# A nanobody against a GyrI-like domain, edit by edit

The target was a bacterial GyrI-like small molecule binding domain-containing protein.

Target sequence: MGGKYAKALHKGTYEKLSEAYRYLLLKWLPDSGFELRDQPCFEVYLNRDPRRTKPENLKTEIYIPIK

Starting nanobody, numbered sequentially rather than by an antibody scheme: QVQLVESGGGLVQAGGSLRLSCAASGRTSGLYFTGWYRQAPGKQRELVAAIFEDGSTEYGDFVKGRFTISRGNAKNTVYLQMNSLSVEDTAVYYCAAVSLRRLSGGSGQWTVSNYWGQGTQVTVSS

Here is the predicted structure of the unmutated complex.
């Protein structure tokens, strides 16, 4: 569904992806003043072939639904 | 789906201690973290402490070891023990929680919800 999203780019392993969510939800979102919309977050994986990409070079966009 | 109720705030003299409690009710499974933020008049809300589902913790830089966050098993309750309080700690303290739940099928989609309590006043007098 449409609407406003905050977008963050994570470069790194899928293990380190959790650290990105940790920062966004613990620090960034509360400091921003934005409120969440009742819609899913989603990830967009920017790699053509993740099996051929070194884990530390993986790129993931994180979309957080905000009002 | 999650209600947070803070208690334990009040008036305390500088150097004193308080213990805040946050009782969570409703659909509390899947909480990614529960924690405390504070806001003094005219200031931005700031992280005090958080405890994550895996038991790890984070503290705001100003805490400097004076506060401890912990979780009670039986009551879905998170505690903040505040020691060595000073006038600068005067603020409304808010319990907050975030749920993070993968949608079925492992699709890279997540439900994220945040929840806030109504706040409890902590006032430190000199």
């Amino acid at each position: 569904m449409g609407g406003k999203y905050a977008k963050a780019l994570h470069k790194g392993t899928y293990e380190k992806l959790s650290e990105a969510y940790r920062y966004l939800l613990l620090k960034w979102l509360p400091d921003s003043g934005f409120e969440l919309r009742d819609q899913p977050c989603f990830e967009v994986y920017l790699n053509r072939d993740p099996r051929r990409t070194k884990p530390e070079n993986l790129k993931t966009e994180i979309y957080i639904p905000i009002k | 789906q999650v209600q947070l109720v803070e208690s334990g705030g009040g008036l305390v003299q500088a150097g004193g201690s308080l213990r805040l409690s946050c009782a969570a009710s409703g659909r509390t499974s899947g909480l990614y973290f529960t924690g405390w933020y504070r806001q003094a008049p005219g200031k931005q809300r700031e992280l005090v402490a958080a405890i994550f589902e895996d038991g790890s913790t984070e503290y705001g830089d100003f805490v400097k070891g004076r506060f401890t966050i912990s979780r009670g098993n039986a009551k879905n309750t998170v505690y903040l023990q505040m020691n060595s309080l000073s006038v600068e700690d005067t603020a409304v303290y808010y319990c907050a929680a975030v749920s993070l739940r993968r949608l079925s099928g492992g699709s890279g989609q997540w439900t994220v919800s945040n929840y806030w309590g109504q706040g409890t006043q902590v006032t430190v007098s000199s």

Every structure and effect reported here came from computer prediction, not from measurement.

## CDR2 and the far end of CDR3

For the F52W+E58D+V112Y+S113G mutant, binding to the target probably deteriorated. The first two edits sat in the binder's CDR2 loop and the others in CDR3. Neither this mutant nor the starting design could be placed reliably on the target, so no contacts explained the drop. The starting design remained the incumbent, the best design so far.

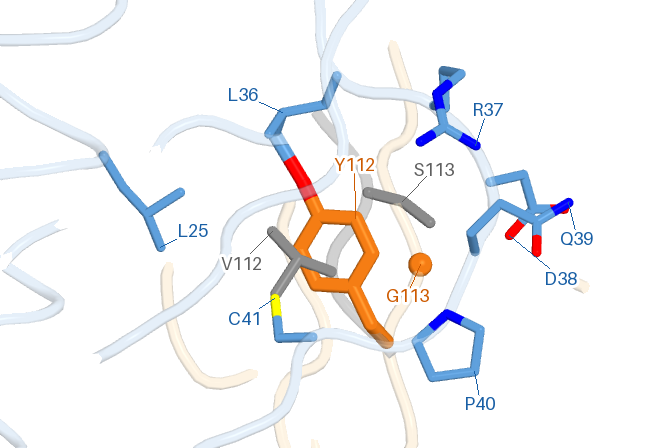
V112Y+S113G near target L25 and L36 through C41, with old side chains in gray, new ones in orange and target residues in blue. Each close-up shows one of several predicted models, with close polar atoms joined by dashes; the discussion ignores those that don't recur across predictions.

The single mutant E58D was built from the incumbent, and was predicted to be neither stronger nor weaker. Shortening this acidic CDR2 side chain by one carbon left the binding geometry unresolved, and the edit was set aside.

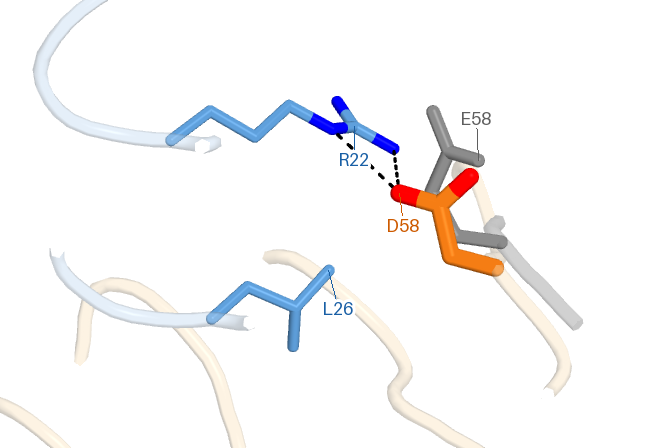
E58D with target R22 and L26.

The N114Y mutant was predicted to bind more tightly than the incumbent. The nanobody now settled into a credible position, with its Y114, in CDR3, lying against target L29, P30 and L36 and hydrogen bonding to the backbone of target L25. Tyrosine plausibly suited this patch, where a helix gives way to a loop, because its ring can cover nonpolar side chains while its hydroxyl reaches a backbone partner. N114Y was carried forward.

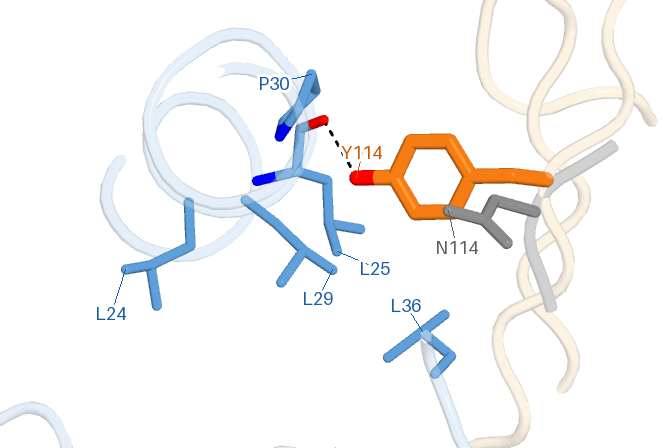
N114Y with target L24, L25, L29, P30 and L36.

D54E, in CDR2, made for an essentially unchanged binder in the prediction. Binder D54 had only grazed R22 on the target's helix, whereas the longer glutamate formed a salt bridge with it. Meanwhile binder Y32 stopped resting against that arginine, so one contact may simply have replaced another. The incumbent kept D54.

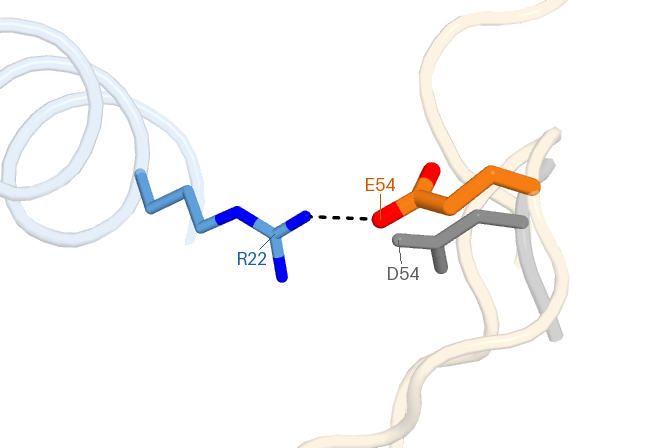
D54E with target R22.

## The target's strand and the neighboring helix

With W110I, in CDR3, predicted binding improved. Both residues made a main-chain hydrogen bond with the backbone of C41 on a target strand, but isoleucine also fitted against target C41 and E43. In CDR1, binder Y32 gained contact with target Y21 and hydrogen bonds to the backbone of target S18 and R22, while binder L100 lost touch with target L25. Removing the bulky indole may have let the loops seat better. This mutant became the incumbent.

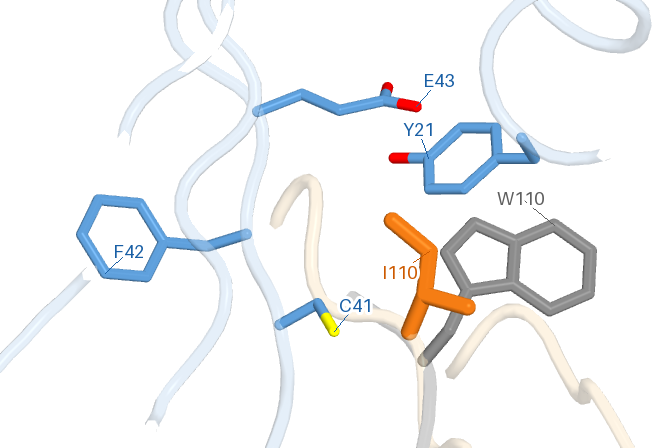
W110I with target Y21, C41, F42 and E43.

The I110V mutant, built from that new incumbent, came out about equal in computed binding. Valine kept the backbone bond to target C41 and leaned on target Y21 instead of C41 and E43. Binder Y32 lost its contact with Y21, and the salt bridge to target R22 passed from binder D54 to E58. Either beta-branched residue seemed acceptable here, consistent with their preference for extended backbones. I110 stayed.

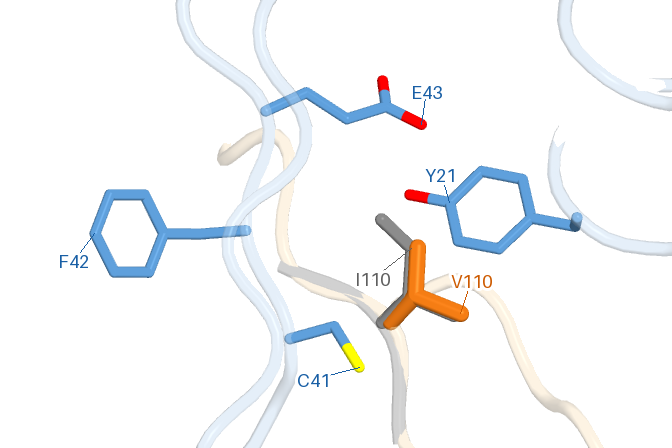
I110V with target Y21, C41, F42 and E43.

The modelled complex with the E58I mutant held about as tightly as the incumbent's. Glutamate and isoleucine at this CDR2 position both lay against target L26, suggesting that this contact needed some carbon surface but no charge. The edit was not kept.

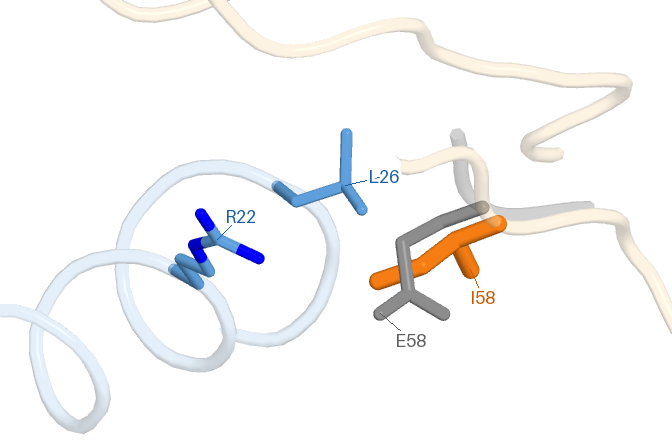
E58I with target R22 and L26.

L100M+G108S, both in CDR3, made for a better predicted binder. Methionine touched target Y21, as leucine had. Serine kept glycine's backbone hydrogen bond with target E43 and added contact with target Y45. Elsewhere, binder E58 took over the salt bridge to target R22 from D54, and binder Y32 let go of target S18 and Y21. Both edits were carried forward, though this comparison could not divide the credit.

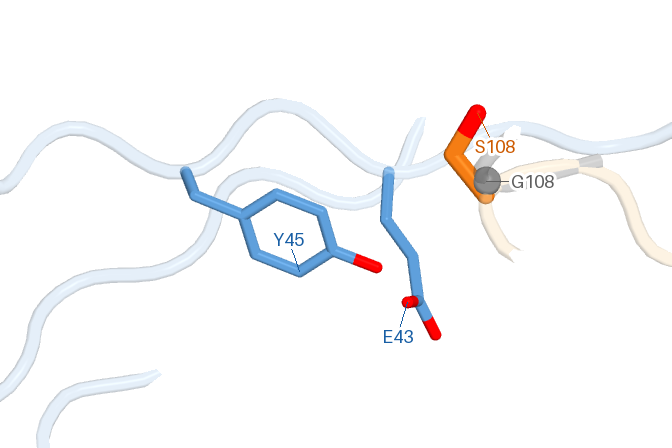
G108S with target E43 and Y45.

For E58D+S108G, binding probably persisted unchanged. Binder D58 reproduced glutamate's salt bridge with target R22 and its contact with L26. Restoring glycine at binder position 108 removed the contact with target Y45 but preserved the backbone bond, and binder I110 picked up target Y21. This hinted that serine was dispensable and that M100 had mattered more in the previous gain, although E58D could have masked a loss. The incumbent stood.

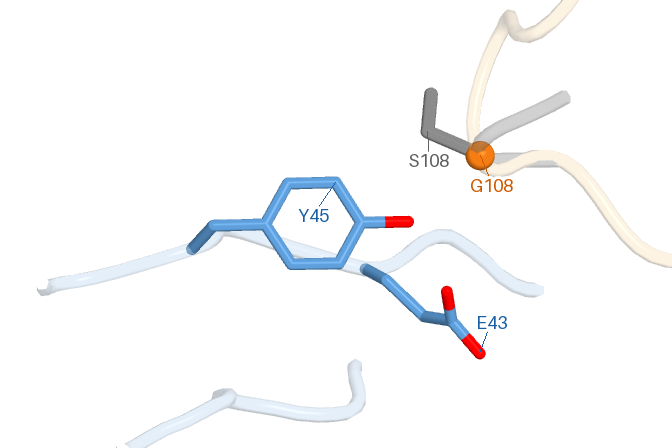
S108G with target E43 and Y45.

## Around the target's helix and the loop beyond it

The S29F+E58D+S99T+S113K mutant was built from the incumbent, and was the stronger binder by prediction. In CDR3, S113 had only brushed target L36, while lysine reached D38 in the same target loop and formed a salt bridge. Binder positions 29 in CDR1 and 99 in CDR3 had no lasting target contact before or after, and D58 again did what glutamate had done. The new charge pair was the most visible explanation, but no mutant isolated it. All four edits entered the incumbent.

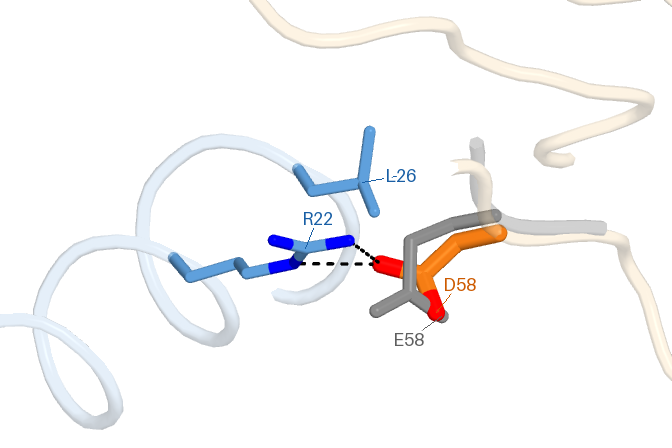
E58D with target R22 and L26.

The Y114W mutant was predicted to bind far less tightly than the incumbent. Tryptophan still covered target L25, L29, P30 and L36, but the hydrogen bond to the L25 backbone disappeared. The binder's framework residue R45 also lost its bond to the backbone of target P30, although binder Y32 regained one to target S18. A large aromatic ring was evidently not enough, and the site seemed to need tyrosine's shape and well-placed hydroxyl. Y114 was retained.

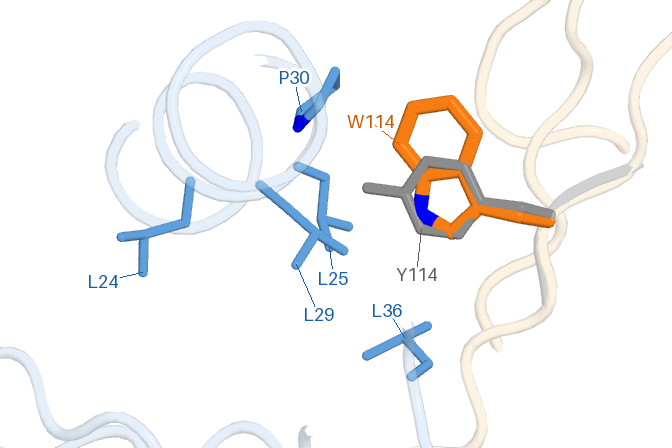
Y114W with target L24, L25, L29, P30 and L36.

T34I, in CDR1, left expected binding about where it was. Neither threonine nor isoleucine touched the target consistently, which probably explained why swapping a polar side chain for a nonpolar one mattered so little. The edit was dropped.

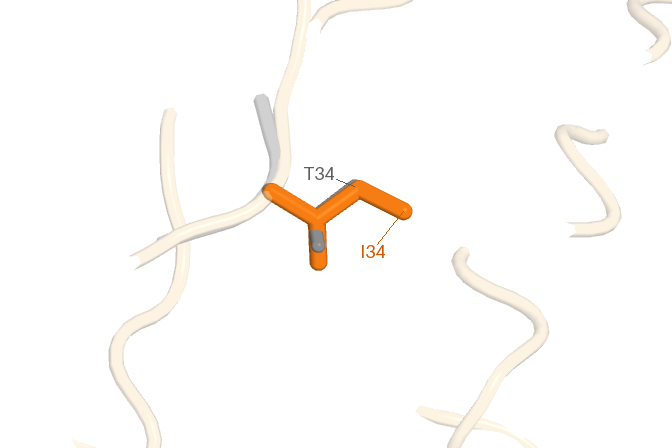
T34I, with no target residue close enough to draw.

For R102K+Y114F, both in CDR3, predicted binding deteriorated sharply. Binder R102 had formed a salt bridge with target E43, but the shorter lysine found no stable partner despite its equal charge. Phenylalanine kept tyrosine's nonpolar contacts and, lacking the hydroxyl, lost the bond to the target's L25 backbone. Binder Y32 also lost its bond to target R22, binder S108 left target Y45, and binder I110 shifted from target E43 to Y21. The result echoed Y114W, but either of these conservative-looking edits could have done the damage. Neither was kept.

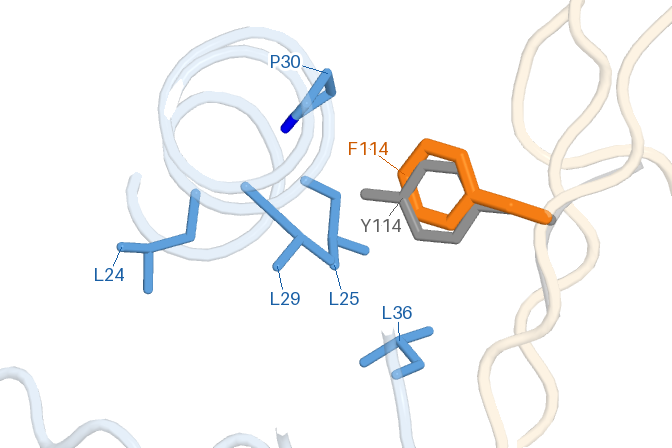
Y114F with target L24, L25, L29, P30 and L36.

The V112W+K113I mutant, made in the incumbent's CDR3, was computed to be the weaker binder. Valine had nestled against target L25, L36 and C41, and tryptophan extended that reach to target Y21, L24, L29 and I64. Isoleucine gave up the salt bridge with target D38. Binder Y32, M100 and I110 gained contacts on the target's helix, while binder S108 lost target Y45. Broader contact did not bring a better prediction, perhaps because the lost charge pair outweighed it or because tryptophan crowded the site. The incumbent was unchanged.

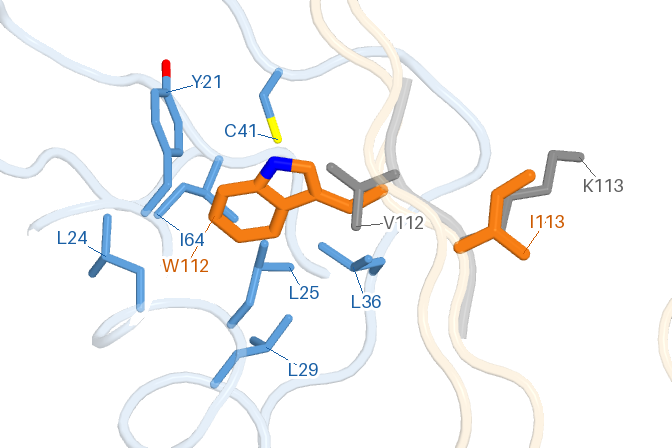
V112W+K113I with target Y21, L24, L25, L29, L36, C41 and I64.

## CDR1 and the middle of CDR3

The Y32T+F33L+M100G+S108T mutant was expected to bind far less tightly than the incumbent. In CDR1, Y32 had bonded to the backbone of target R22 and covered L25, and F33 had covered target L25 and L26. In CDR3, M100 had met target Y21, and S108 had engaged target E43 and Y45. After the edits, the nanobody no longer had a dependable placement. Shrinking three helix-facing side chains was a plausible cause, though no single edit could be blamed. All were discarded.

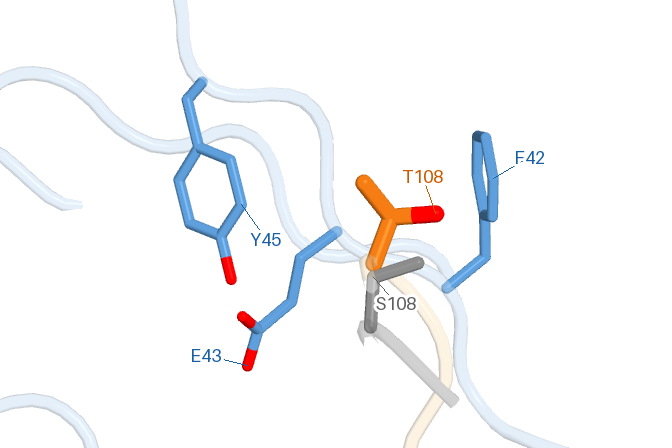
S108T with target F42, E43 and Y45.

S104A made for a binder of much the same predicted strength. This CDR3 position had no persistent contact with the target as either serine or alanine, so the hydroxyl seemed to contribute little. The incumbent kept S104.

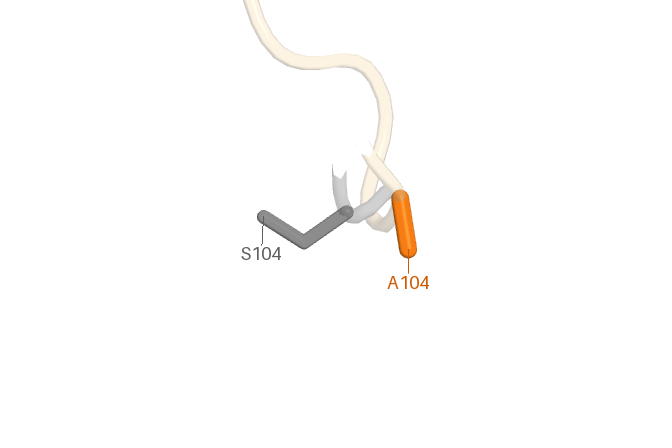
S104A, with no target residue near enough to show.

For F33S+F52W+I110L+K113L, binding probably deteriorated by a wide margin. Serine in CDR1 only skimmed target L26, where phenylalanine had covered both L25 and L26, and leucine at binder position 113 forfeited the salt bridge to target D38. Binder W52 kept phenylalanine's contacts with target R22 and L26, and binder L110 kept the backbone bond to target C41 while touching Y21, C41 and E43.

Elsewhere, binder D54 regained its salt bridge to target R22, but binder Y32 lost its bond to that residue, and binder D58 and Y114 slipped off target L26 and P30, respectively. F33S and K113L looked the likeliest causes, though neither was tested alone. The mutant was not adopted.

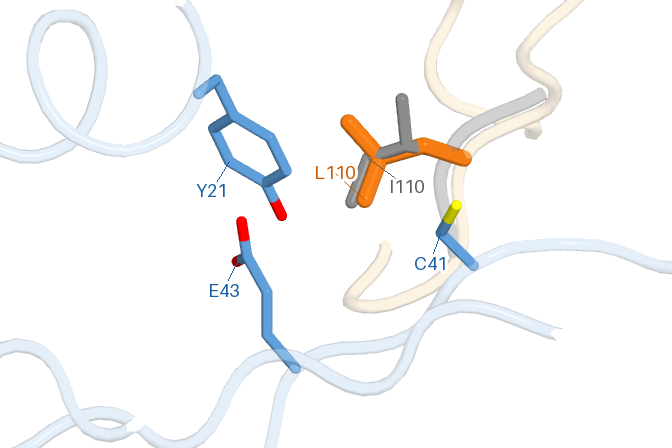
I110L with target Y21, C41 and E43.

## The interface as a whole

The best design carried S29F+E58D+S99T+L100M+G108S+W110I+S113K+N114Y. It was predicted to bind far better than the starting nanobody, with moderate confidence in the modelled interface.

Final sequence: QVQLVESGGGLVQAGGSLRLSCAASGRTFGLYFTGWYRQAPGKQRELVAAIFEDGSTDYGDFVKGRFTISRGNAKNTVYLQMNSLSVEDTAVYYCAAVTMRRLSGGSSQITVKYYWGQGTQVTVSS

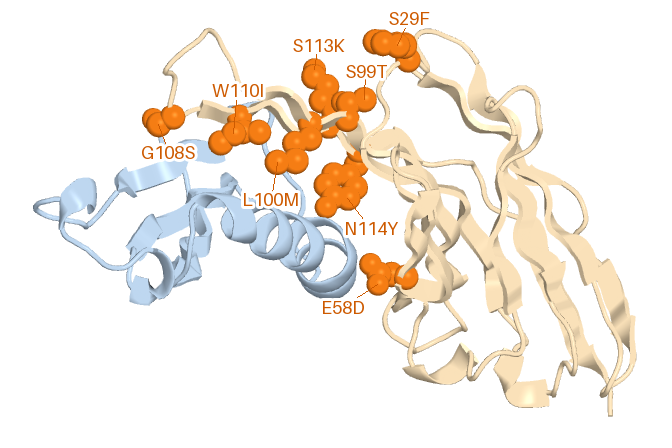
The final complex, with the target in pale blue, the binder in pale orange and side chains that differ from the start as orange spheres.

The predictions most clearly favored tyrosine at binder position 114, covering target L25, L29, P30 and L36 while bonding to the L25 backbone. Beside it, on evidence from combined edits, they favored a compact nonpolar residue at 112 and a lysine at 113 to meet target D38.

Along the target's strand, they favored backbone pairing from binder positions 108 and 110 to target E43 and C41, with isoleucine or valine at 110. The best design also offered an arginine at 102 to target E43 and a methionine at 100 to target Y21.

On the target's helix, the favored design covered L25 and L26 with binder aromatics Y32, F33 and F52, and met target R22 with a CDR2 acid, whose exact position and length seemed flexible. Framework residues Y37, Q44, R45 and L47 added backbone-directed hydrogen bonds and packing toward the helix's end, but were never varied.

The predictions argued against tryptophan at binder position 110 or 114. Less directly, they argued against removing the hydroxyl at 114, shrinking the CDR1 aromatics, or giving up the salt bridges to target D38 and E43. Overall, they favored nonpolar side chains of the right size, backed by well-placed polar contacts, over added bulk.